What would a binder notice first on this face of the target? Probably an arginine. It sits on a helix beside a patch of leucines, so it offers a positive charge to pair with and a long side chain to pack against.

What is the target? It is a bacterial ATPase dynein-related AAA domain-containing protein, and the sequence used here may be only one domain of it. AAA domains are best known for binding ATP and using its energy to do mechanical work.

How are the changes judged? Both the structures and the outcomes are computed, not measured: each shift in binding reflects how a structure prediction model scores the interface of that variant. Whether any of these designs binds in reality is unknown.

Which sequences are involved?

The target: MSTDTYFANGNEVQLFELAFQRRLPVMLTGPTGCGKTRFVEHMGVLLRRPVVTISCHDDLTSSDLVGRFMVTGGDVVWTDGPLTRAVKAGAICYLDEVVEARHDSLAILHSLTDHRRALYLDRADEVVSAPATFIWCARTTPRTAARSRNSNHPCASGSSRWG

The starting binder, a minibinder of 79 residues: DALDALLDAVLDIVERDDDDDRFDAVLYIHMGENGGVRGVSLVLERRDEDDDGWVEILRVKFSDDDDRDVDLVPAPRRR

Structure prediction before any mutation:
């Protein structure tokens, strides 16, 4: 907790704690500026877990999330991306503005969300199992989808299901 | 309470070792303009094993003022 303080106005803390205990991903919806980022940071302090924030945008690729090979000292070495680091650390991974990300870039979250709870790093030929303390959560806003659906409801038919 | 019982049922479905059915669940926390909770939704989806499609099976919506306004679809199969 830096200089910014979150003031809880309801049961959001208890609901997030319940999701954390059950290892259930959380989607935060609501208007821009309603304190979602501060809330996630507050939960990191309360749960004593690091918070890894990923700012989503339409140029984001799956490699940006999971990692890529890099040249270091003349060698080709795998470098973990922020999502992989969050999984390995058992962190709270916060995907900010998830609706801004391309659907195909976020597809790697499916294996972390279902019963496998694992991240598949195909280019590194590695599977990373999420520890019990890992949870991902996302923030969505109605900016890009609000007029088409009149809700923060995820779309199930192959579009952005997280937005 | 009702949310805890529903979560137990939903998570039992998600964690089932059934090769034909893959499920996940996400908790939606709907926040208001000043923070705080305006509503809660629990969404269960089934994944088609052969493609990237998801089918919503269960959506439960809880009102922040009155829990009697829960929107339910048919209950999932008990194990």
């Amino acid at each position: 907790m830096s200089t910014d303080t979150y003031f809880a106005n309801g049961n959001e803390v208890q609901l997030f704690e319940l999701a954390f205990q059950r290892r259930l991903p959380v989607m935060l919806t609501g208007p821009t500026g309603c304190g979602k980022t501060r809330f996630v940071e507050h939960m990191g302090v309360l749960l004593r877990r690091p918070v890894v924030t990923i700012s989503c945008h339409d140029d984001l690729t799956s490699s940006d999330l999971v990692g890529r090979f890099m040249v270091t000292g003349g060698d080709v070495v795998w470098t973990d991306g922020p999502l992989t680091r969050a999984v390995k650390a058992g962190a709270i991974c916060y995907l900010d503005e998830v609706v801004e990300a391309r659907h195909d870039s976020l597809a790697i979250l499916h294996s972390l969300t279902d019963h496998r709870r694992a991240l598949y790093l195909d280019r590194a030929d590695e599977v990373v199992s999420a520890p019990a303390t890992f949870i991902w959560c996302a923030r969505t806003t109605p900016r890009t989808a609000a007029r088409s659906r009149n809700s923060n409801h995820p779309c199930a038919s192959g579009s952005s299901r997280w937005g | 309470d009702a949310l805890d019982a529903l979560l137990d049922a939903v998570l039992d479905i998600v964690e089932r070792d059934d090769d034909d059915d893959r499920f996940d669940a996400v908790l939606y926390i709907h926040m208001g303009e000043n923070g705080g909770v305006r509503g809660v939704s629990l969404v269960l989806e089934r994944r088609d094993e052969d493609d990237d499609g998801w089918v919503e099976i269960l959506r439960v919506k809880f009102s922040d003022d009155d829990d009697r306004d829960v929107d339910l679809v048919p209950a999932p199969r008990r194990r």

How does the starting binder sit? The arginine is target Arg22, and it meets binder Asp8 through a salt bridge and binder Leu11 through packing. Binder Leu3 and Leu7, on the same first helix, lie against target Leu18. The binder's first strand runs alongside the target strand Val26 to Thr29, with backbone hydrogen bonds from Leu27, Ile29 and Met31. Each step below applies its substitutions to the working design, the best found so far, and only a predicted improvement is carried forward.

Would you be able to tell me whether Asp52Ser/Arg59Asn damages the interface between this binder and the target?

No, binding likely holds, and the working design stays as it was. Asp52 lies in a loop and Arg59 on the third strand, and neither has a steady contact with the target. Ser52 comes only loosely near target Asn150, while Asn59 still meets nothing. The modelled pose moves, and binder Asp24 gains a hydrogen bond to target His110 and packing on target Trp162, without a predicted benefit. Polar side chains that do little at the interface probably leave little to lose.

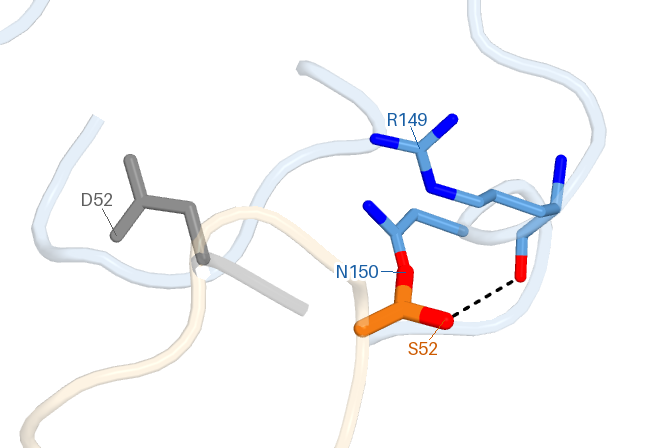
Asp52Ser with the old binder laid onto the new pose, near target Arg149 and Asn150; the old side chain is gray, the new one orange and the target's residues blue. These views use one predicted model apiece and draw its polar contacts as dashes; the text counts only contacts that most of the models share.

Is Glu15Asp/Arg59Lys an upgrade over the working design for binding?

No, it's predicted to be a sideways move, so nothing is carried forward. Glu15, on the first helix, starts with a salt bridge to target Arg23. Asp15 keeps the negative charge on a shorter side chain, loses that bridge and only grazes target His115. Position 59 has no target contact as either Arg or Lys. Elsewhere, binder Glu45 adds packing on target Arg161. The Arg23 bridge perhaps contributes little by itself.

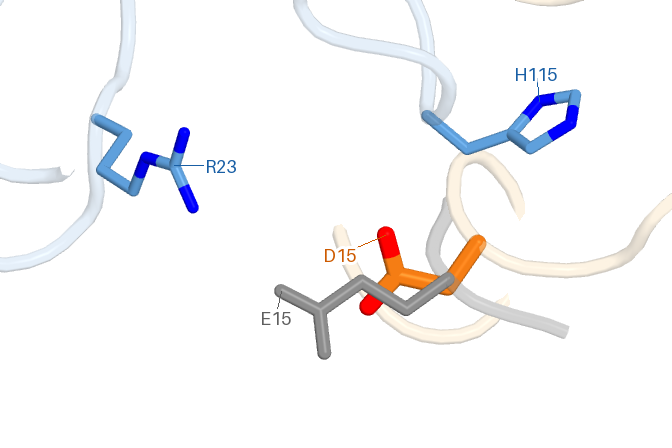
Glu15Asp, with target Arg23 and His115.

Would ordering Leu11Ile/Ala25Val give me a better binder than I have now?

No, the prediction points to an equivalent binder, and the working design is unchanged. Ile11, on the first helix, packs on target Arg22 just as Leu11 does. On the first strand, Ala25 only brushes target Leu24 and Pro25, whereas Val25 packs properly on Leu24. Binder Tyr28 also gains a side-chain hydrogen bond to the backbone of target Gly163. Both substitutions keep a nonpolar side chain in place, which may be why so little changes.

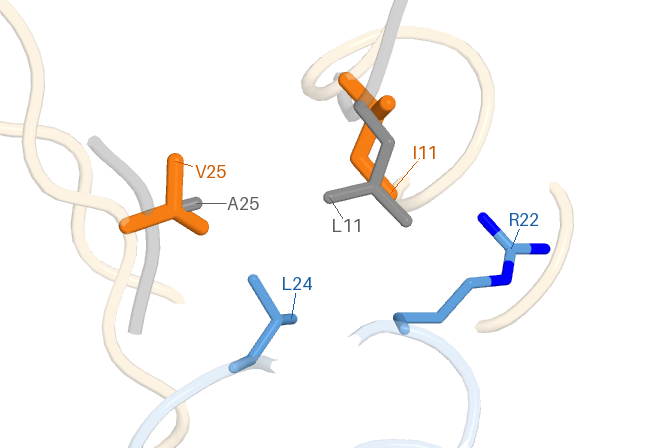
Leu11Ile and Ala25Val, with target Arg22 and Leu24.

Suppose someone swapped in Ala25Phe/Val37Thr. Would that be an upgrade for binding?

No, a downgrade is predicted, and the pair is dropped. Phe25 is far larger than Ala25 but still makes only light contact, with target Leu24, Pro25 and Thr113. In a loop, Val37 gives up packing on target Asn11, Glu12 and Leu15; Thr37 instead forms hydrogen bonds to Asn11 and Glu12, including Glu12's backbone. Binder Asp4 picks up packing on target Leu18. A polar Thr is probably a poorer neighbor for Leu15, but Phe25 may share the blame, since the two are not tested apart.

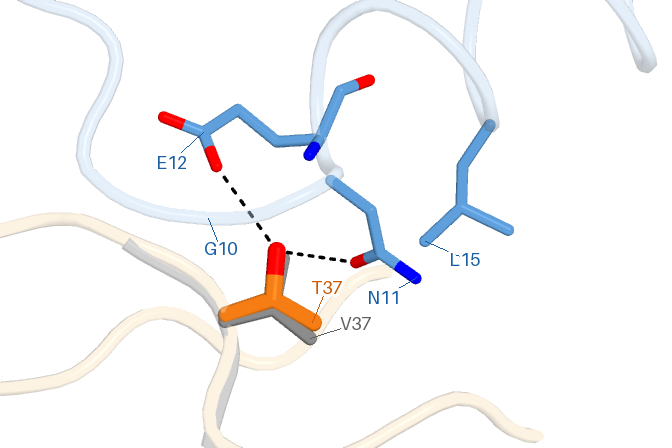
Val37Thr, with target Gly10, Asn11, Glu12 and Leu15.

Does Asp8Glu/Glu45Lys strengthen the binding of the binder to the target?

No, binding is predicted to stay about the same, and the working design stands. Glu8 preserves the salt bridge that Asp8 makes with target Arg22 and adds packing on it. On the second strand, Glu45 has a salt bridge with target Arg161; Lys45 reverses the charge and has no steady contact. Binder Asp24 gains a hydrogen bond to target Thr113, and binder Val40 loses its packing on target Leu15. Keeping a negative charge opposite Arg22 may help offset what is lost at position 45.

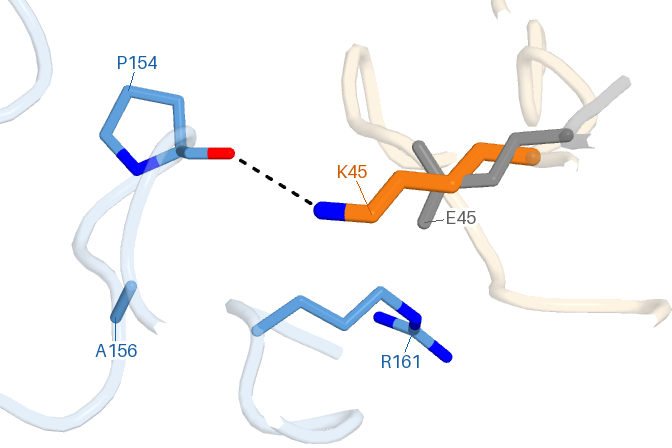
Glu45Lys, with target Pro154, Ala156 and Arg161.

Would you expect Leu7Phe/Met31Phe to help this binder engage the target?

Yes, it should help, and the predicted gain is large; both substitutions enter the working design. Leu7, on the first helix, packs only on target Leu18. Phe7 reaches Leu15, Leu18, Ala19, Arg22 and Leu24. At the end of the first strand, Met31 packs on target Lys36 and Phe39; Phe31 keeps both, adds Leu28 and Gly35, and retains the backbone hydrogen bond with Thr29. The pose moves too, bringing binder Ala25 onto Leu24, Leu27 onto Ala19 and Ile29 onto Glu12. Larger aromatic rings likely cover more of this nonpolar surface, though the credit cannot be split between them.

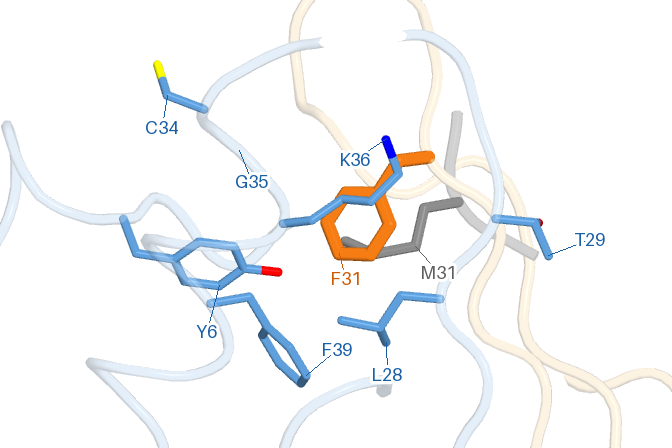
Met31Phe, with target Tyr6, Leu28, Thr29, Cys34, Gly35, Lys36 and Phe39.

Would you be able to tell me whether Leu27Val/Arg59His damages the interface between this binder and the target?

Yes, binding likely suffers, and badly, so the working design keeps Leu27 and Arg59. Leu27 sits mid-strand, packed on target Leu15, Ala19 and Val26. Val27 keeps the last two and the backbone hydrogen bonds with Pro25 and Met27, but loses Leu15. Binder Phe7 also comes away from Ala19. Position 59 has no target contact before or after. The smaller Val probably fills this spot less well; it is the likelier cause, although the pair was not separated.

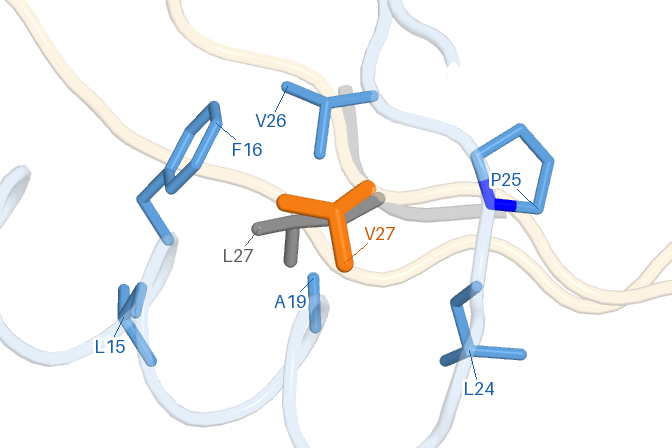
Leu27Val, with target Leu15, Phe16, Ala19, Leu24, Pro25 and Val26.

Is Leu11Tyr/His30Lys an upgrade over the working design for binding?

No, a sideways move is predicted, and neither substitution is kept. In the working design Leu11 packs on target Arg22 and Leu24. Tyr11 stays on Arg22 and gains a hydrogen bond to target Arg23, but leaves Leu24. On the first strand, His30 has a hydrogen bond to target Thr29, which Lys30 replaces with only a faint contact. Binder Phe7 loses Leu24 as the pose moves. Tyr can both pack and hydrogen-bond, which may balance the small losses.

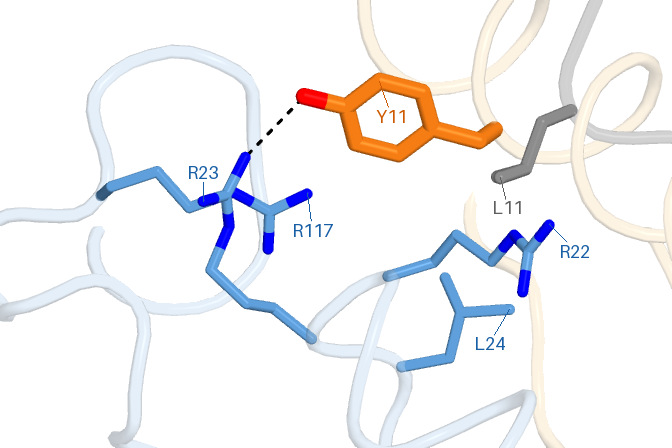
Leu11Tyr, with target Arg22, Arg23, Leu24 and Arg117.

Would ordering Glu33Phe/Phe62Glu give me a better binder than I have now?

No, a much worse binder is predicted, and the working design is untouched. In its loop, Phe33 packs on target Pro31, as Glu33 does. Phe62, in another loop, packs on target Leu15, and Glu62 has no steady contact at all. The disturbance spreads: binder Phe7 loses Leu15, Ala25 loses Leu24, Leu27 loses Ala19, and binder Asp21 ends up near the like charge of target Asp114. A charged Glu is probably a poor stand-in for an aromatic ring beside Leu15, though Phe33 cannot be fully cleared.

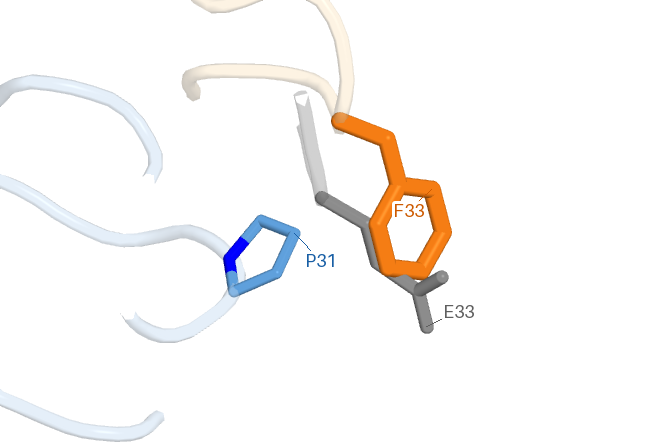
Glu33Phe, with target Pro31.

Suppose someone swapped in Leu3Val/Leu11Ile. Would that be an upgrade for binding?

No, the prediction is more of a wash, and the working design continues unchanged. Leu3, near the start of the first helix, packs on target Leu15 and Leu18; the smaller Val3 only skims them. Ile11 keeps Leu11's packing on target Arg22 and Leu24. Binder Asp4 loses its salt bridge with Arg22. Since all the new side chains are still nonpolar, the helix probably keeps enough of its original character.

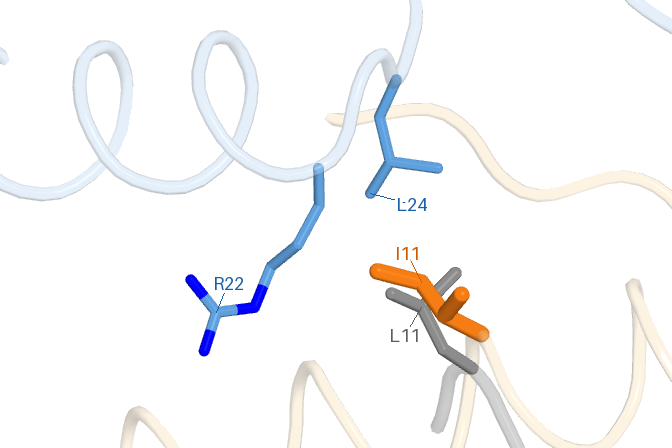
Leu11Ile, with target Arg22 and Leu24.

Does Ala25Gln/Tyr28Met strengthen the binding of the binder to the target?

No, binding is predicted to get much weaker, and both substitutions are discarded. Ala25 packs on target Leu24, while Gln25 has only loose contact with Leu24, Pro25 and Thr113. Met28 holds on to target Met27 and adds Trp162. Binder Glu15 gains a salt bridge with target Arg22, but Leu3 leaves Leu18, Asp4 loses its salt bridge with Arg22, and Phe7 leaves Ala19. A polar Gln probably suits the nonpolar Leu24 less well than Ala does, yet the loss of Tyr28 could matter too.

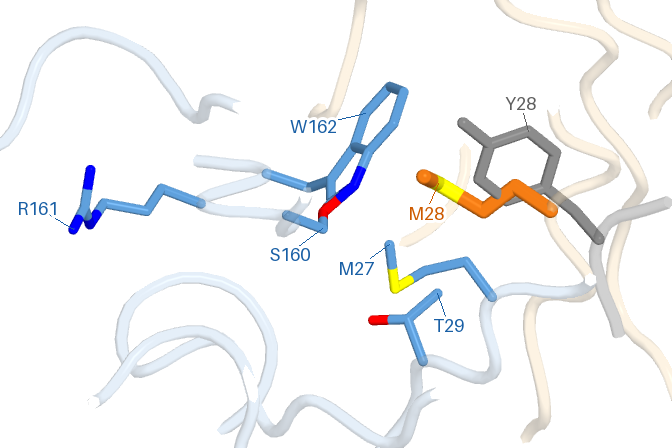
Tyr28Met, with target Met27, Thr29, Ser160, Arg161 and Trp162.

Would you expect Glu33Arg/Ser63Asp to help this binder engage the target?

No, engagement is predicted to be unaffected, and the working design stays put. Glu33 packs on target Pro31, and Arg33 manages only a slight touch. Ser63, in a loop, has a weak contact with target Asn11 that Asp63 gives up. Pro31 carries no charge, so reversing the charge opposite it probably matters little.

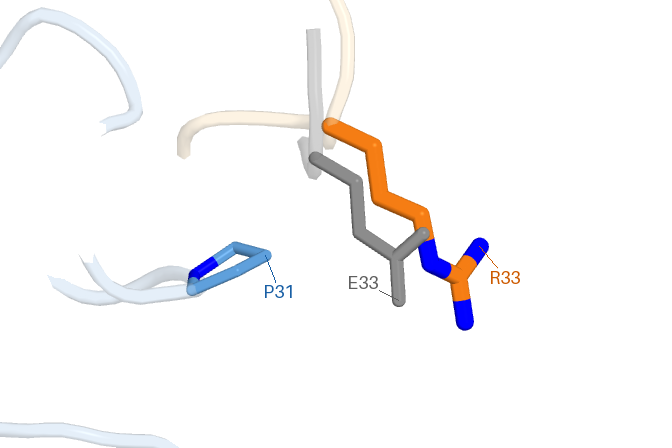
Glu33Arg, with target Pro31.

Would you be able to tell me whether Ile29Pro/Arg47Glu damages the interface between this binder and the target?

Yes, binding likely suffers, and severely, so the working design keeps both original residues. Ile29 is central to the first strand: it packs on target Glu12, Val26, Leu28 and Phe39 and shares backbone hydrogen bonds with Met27 and Thr29. Arg47, on the second strand, only grazes target His110. With both replaced, the model gives no pose it can trust, so there are no new contacts to compare. Proline cannot make the full set of backbone hydrogen bonds a strand relies on, which is the likely trouble, though Arg47Glu is not ruled out.

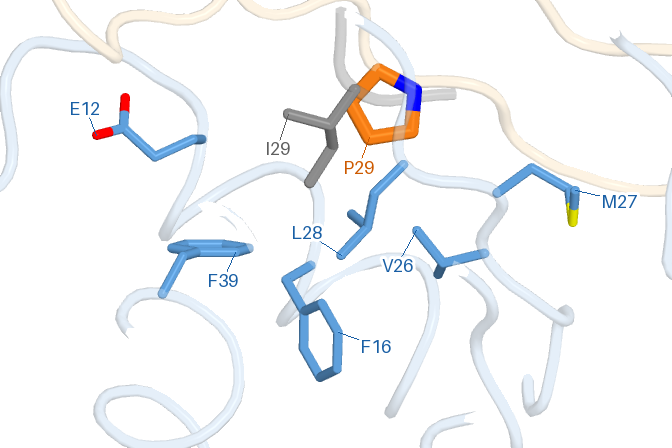
Ile29Pro, with target Glu12, Phe16, Val26, Met27, Leu28 and Phe39.

Is Leu3Ile/Gly32Asp an upgrade over the working design for binding?

No, it's another predicted sideways move, and nothing is carried forward. Ile3 keeps packing on target Leu18 but loses Leu15. Asp32, like Gly32 before it, has only a marginal contact with target Pro31. The pose moves: binder Glu56 and Ile57 pick up backbone hydrogen bonds with target Thr3 and Asp4, while Phe7 loses Ala19, Ala25 loses Leu24, and Val37 loses its backbone hydrogen bond to Asn9. These gains and losses may roughly cancel.

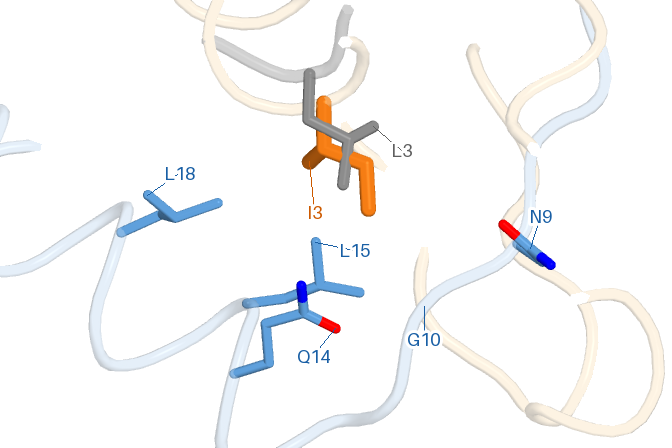
Leu3Ile, with target Asn9, Gly10, Gln14, Leu15 and Leu18.

Would ordering Asp24Thr/Val26Ile give me a better binder than I have now?

Yes, a better binder is predicted, by a plain margin, and both substitutions join the working design. On the first strand, Asp24 only brushes target Thr113 and Asp114, whereas Thr24 packs on Thr113. Ile26 keeps Val26's packing on target Pro25 and Met27. Nearby, binder Glu15 gains a salt bridge with target Arg117, and binder Arg22 gains one with target Asp114, despite sitting close to the like charge of target Arg116. Removing a negative charge from beside Asp114 probably helps, but Ile26 may contribute as well.

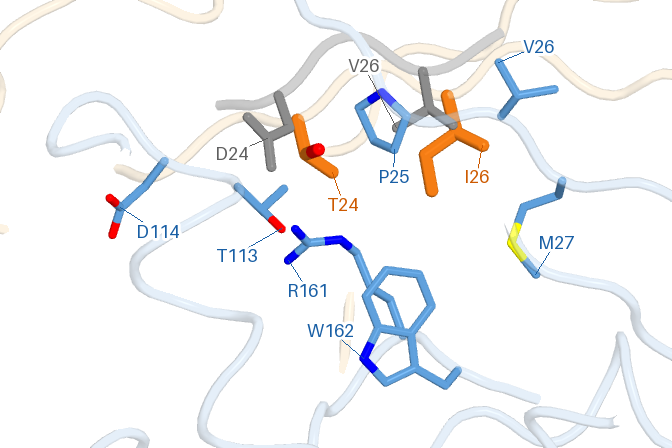
Asp24Thr and Val26Ile, with target Pro25, Val26, Met27, Thr113, Asp114, Arg161 and Trp162.

Suppose someone swapped in Leu6Met/Asp51Gly. Would that be an upgrade for binding?

No, a downgrade is predicted, and the working design is kept. Leu6 is on the first helix and Asp51 in a loop, and neither position has a steady target contact before or after. The pose nevertheless moves: binder Leu3 trades target Leu18 for Gln14 and Leu15, Leu11 adds Leu24, and Asp4 loses its backbone hydrogen bond and salt bridge with Arg22. The contacts don't settle the cause, since Asp4's salt bridge also disappears with Leu3Val/Leu11Ile, at no predicted cost.

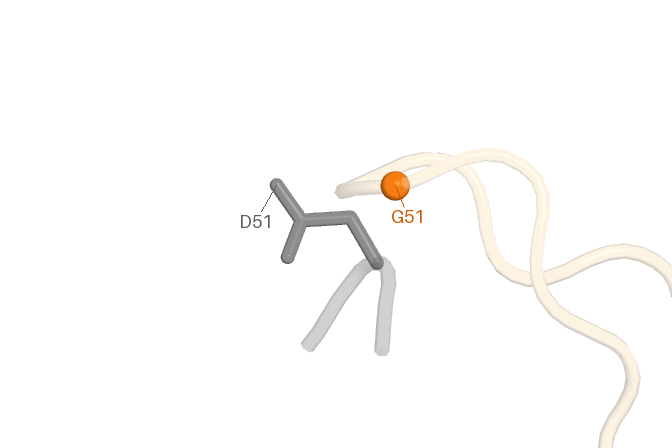
Asp51Gly, with no target residue close enough to be drawn.

Does Ile26Phe/Phe62Ser strengthen the binding of the binder to the target?

No, binding is predicted to get weaker, and the working design remains as it was. Phe26 keeps target Pro25 and Met27 and adds Thr113, Trp136 and Trp162. Ser62, however, loses Phe62's packing on target Leu15. Binder Phe7 also leaves Leu15, Ala25 leaves Leu24, and Asp4 loses its backbone hydrogen bond to Arg22, while Val14 and Thr24 gain packing on Asp114 and Phe31 on Glu12. Small, polar Ser probably cannot replace the ring beside Leu15, though Phe26 is not cleared.

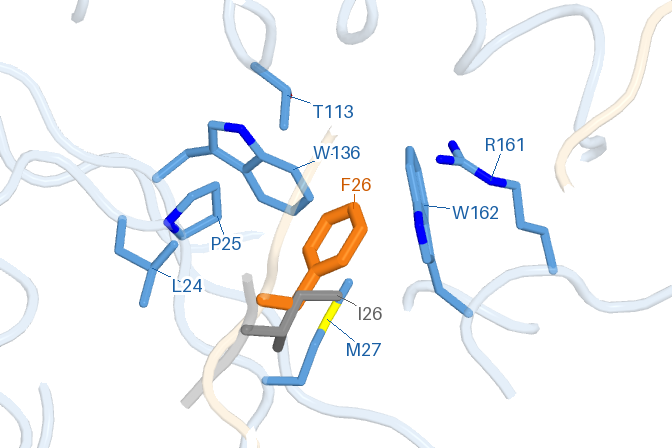
Ile26Phe, with target Leu24, Pro25, Met27, Thr113, Trp136, Arg161 and Trp162.

Which design comes out best? The one carrying Leu7Phe/Asp24Thr/Val26Ile/Met31Phe, predicted to be far better than the start, with a confidently modelled interface.

The final binder: DALDALFDAVLDIVERDDDDDRFTAILYIHFGENGGVRGVSLVLERRDEDDDGWVEILRVKFSDDDDRDVDLVPAPRRR

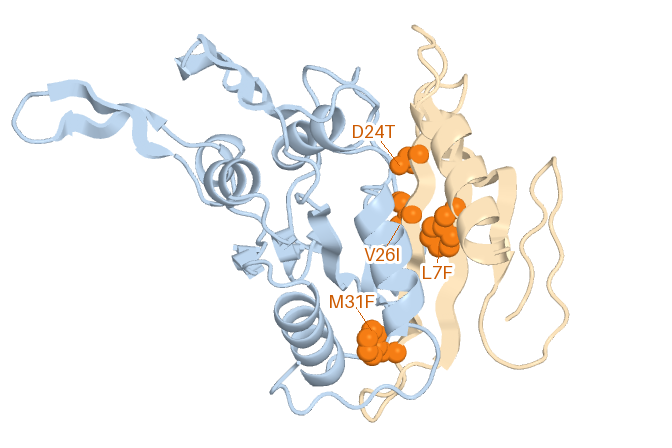
The whole final complex, with the target pale blue, the binder pale orange, and the side chains that differ from the start shown as orange spheres.

So what does this target want from a binder? The predictions favor a nonpolar first helix and first strand. Phe7 covers the target's Leu15, Leu18, Ala19 and Arg22, and Phe31 covers Leu28, Gly35, Lys36 and Phe39; they are supported only as a pair. Between them, Leu27 and Ile29 carry the strand that pairs with the target. Position 27 seems to need the full size of Leu, and position 29 a residue that permits strand pairing, so proline is best avoided there.

What about the edges? Phe62 looks worth keeping against target Leu15, as both steps that replace it with a polar residue are predicted to lose binding, each alongside another substitution. Thr24 and Ile26 are favored together near target Thr113, Pro25 and Met27. Position 25 seems to tolerate a small nonpolar residue, while Phe and Gln there both appear in weakened pairs.

Where is there freedom? Position 3 accepts Val or Ile, and position 11 accepts Ile or Tyr, without predicted loss. Asp or Glu at position 8 keeps the salt bridge with target Arg22. Glu33 can become Arg, and single salt bridges at the rim, such as Glu45 with target Arg161, seem dispensable. Positions without target contact still deserve care, as Leu6Met/Asp51Gly shows.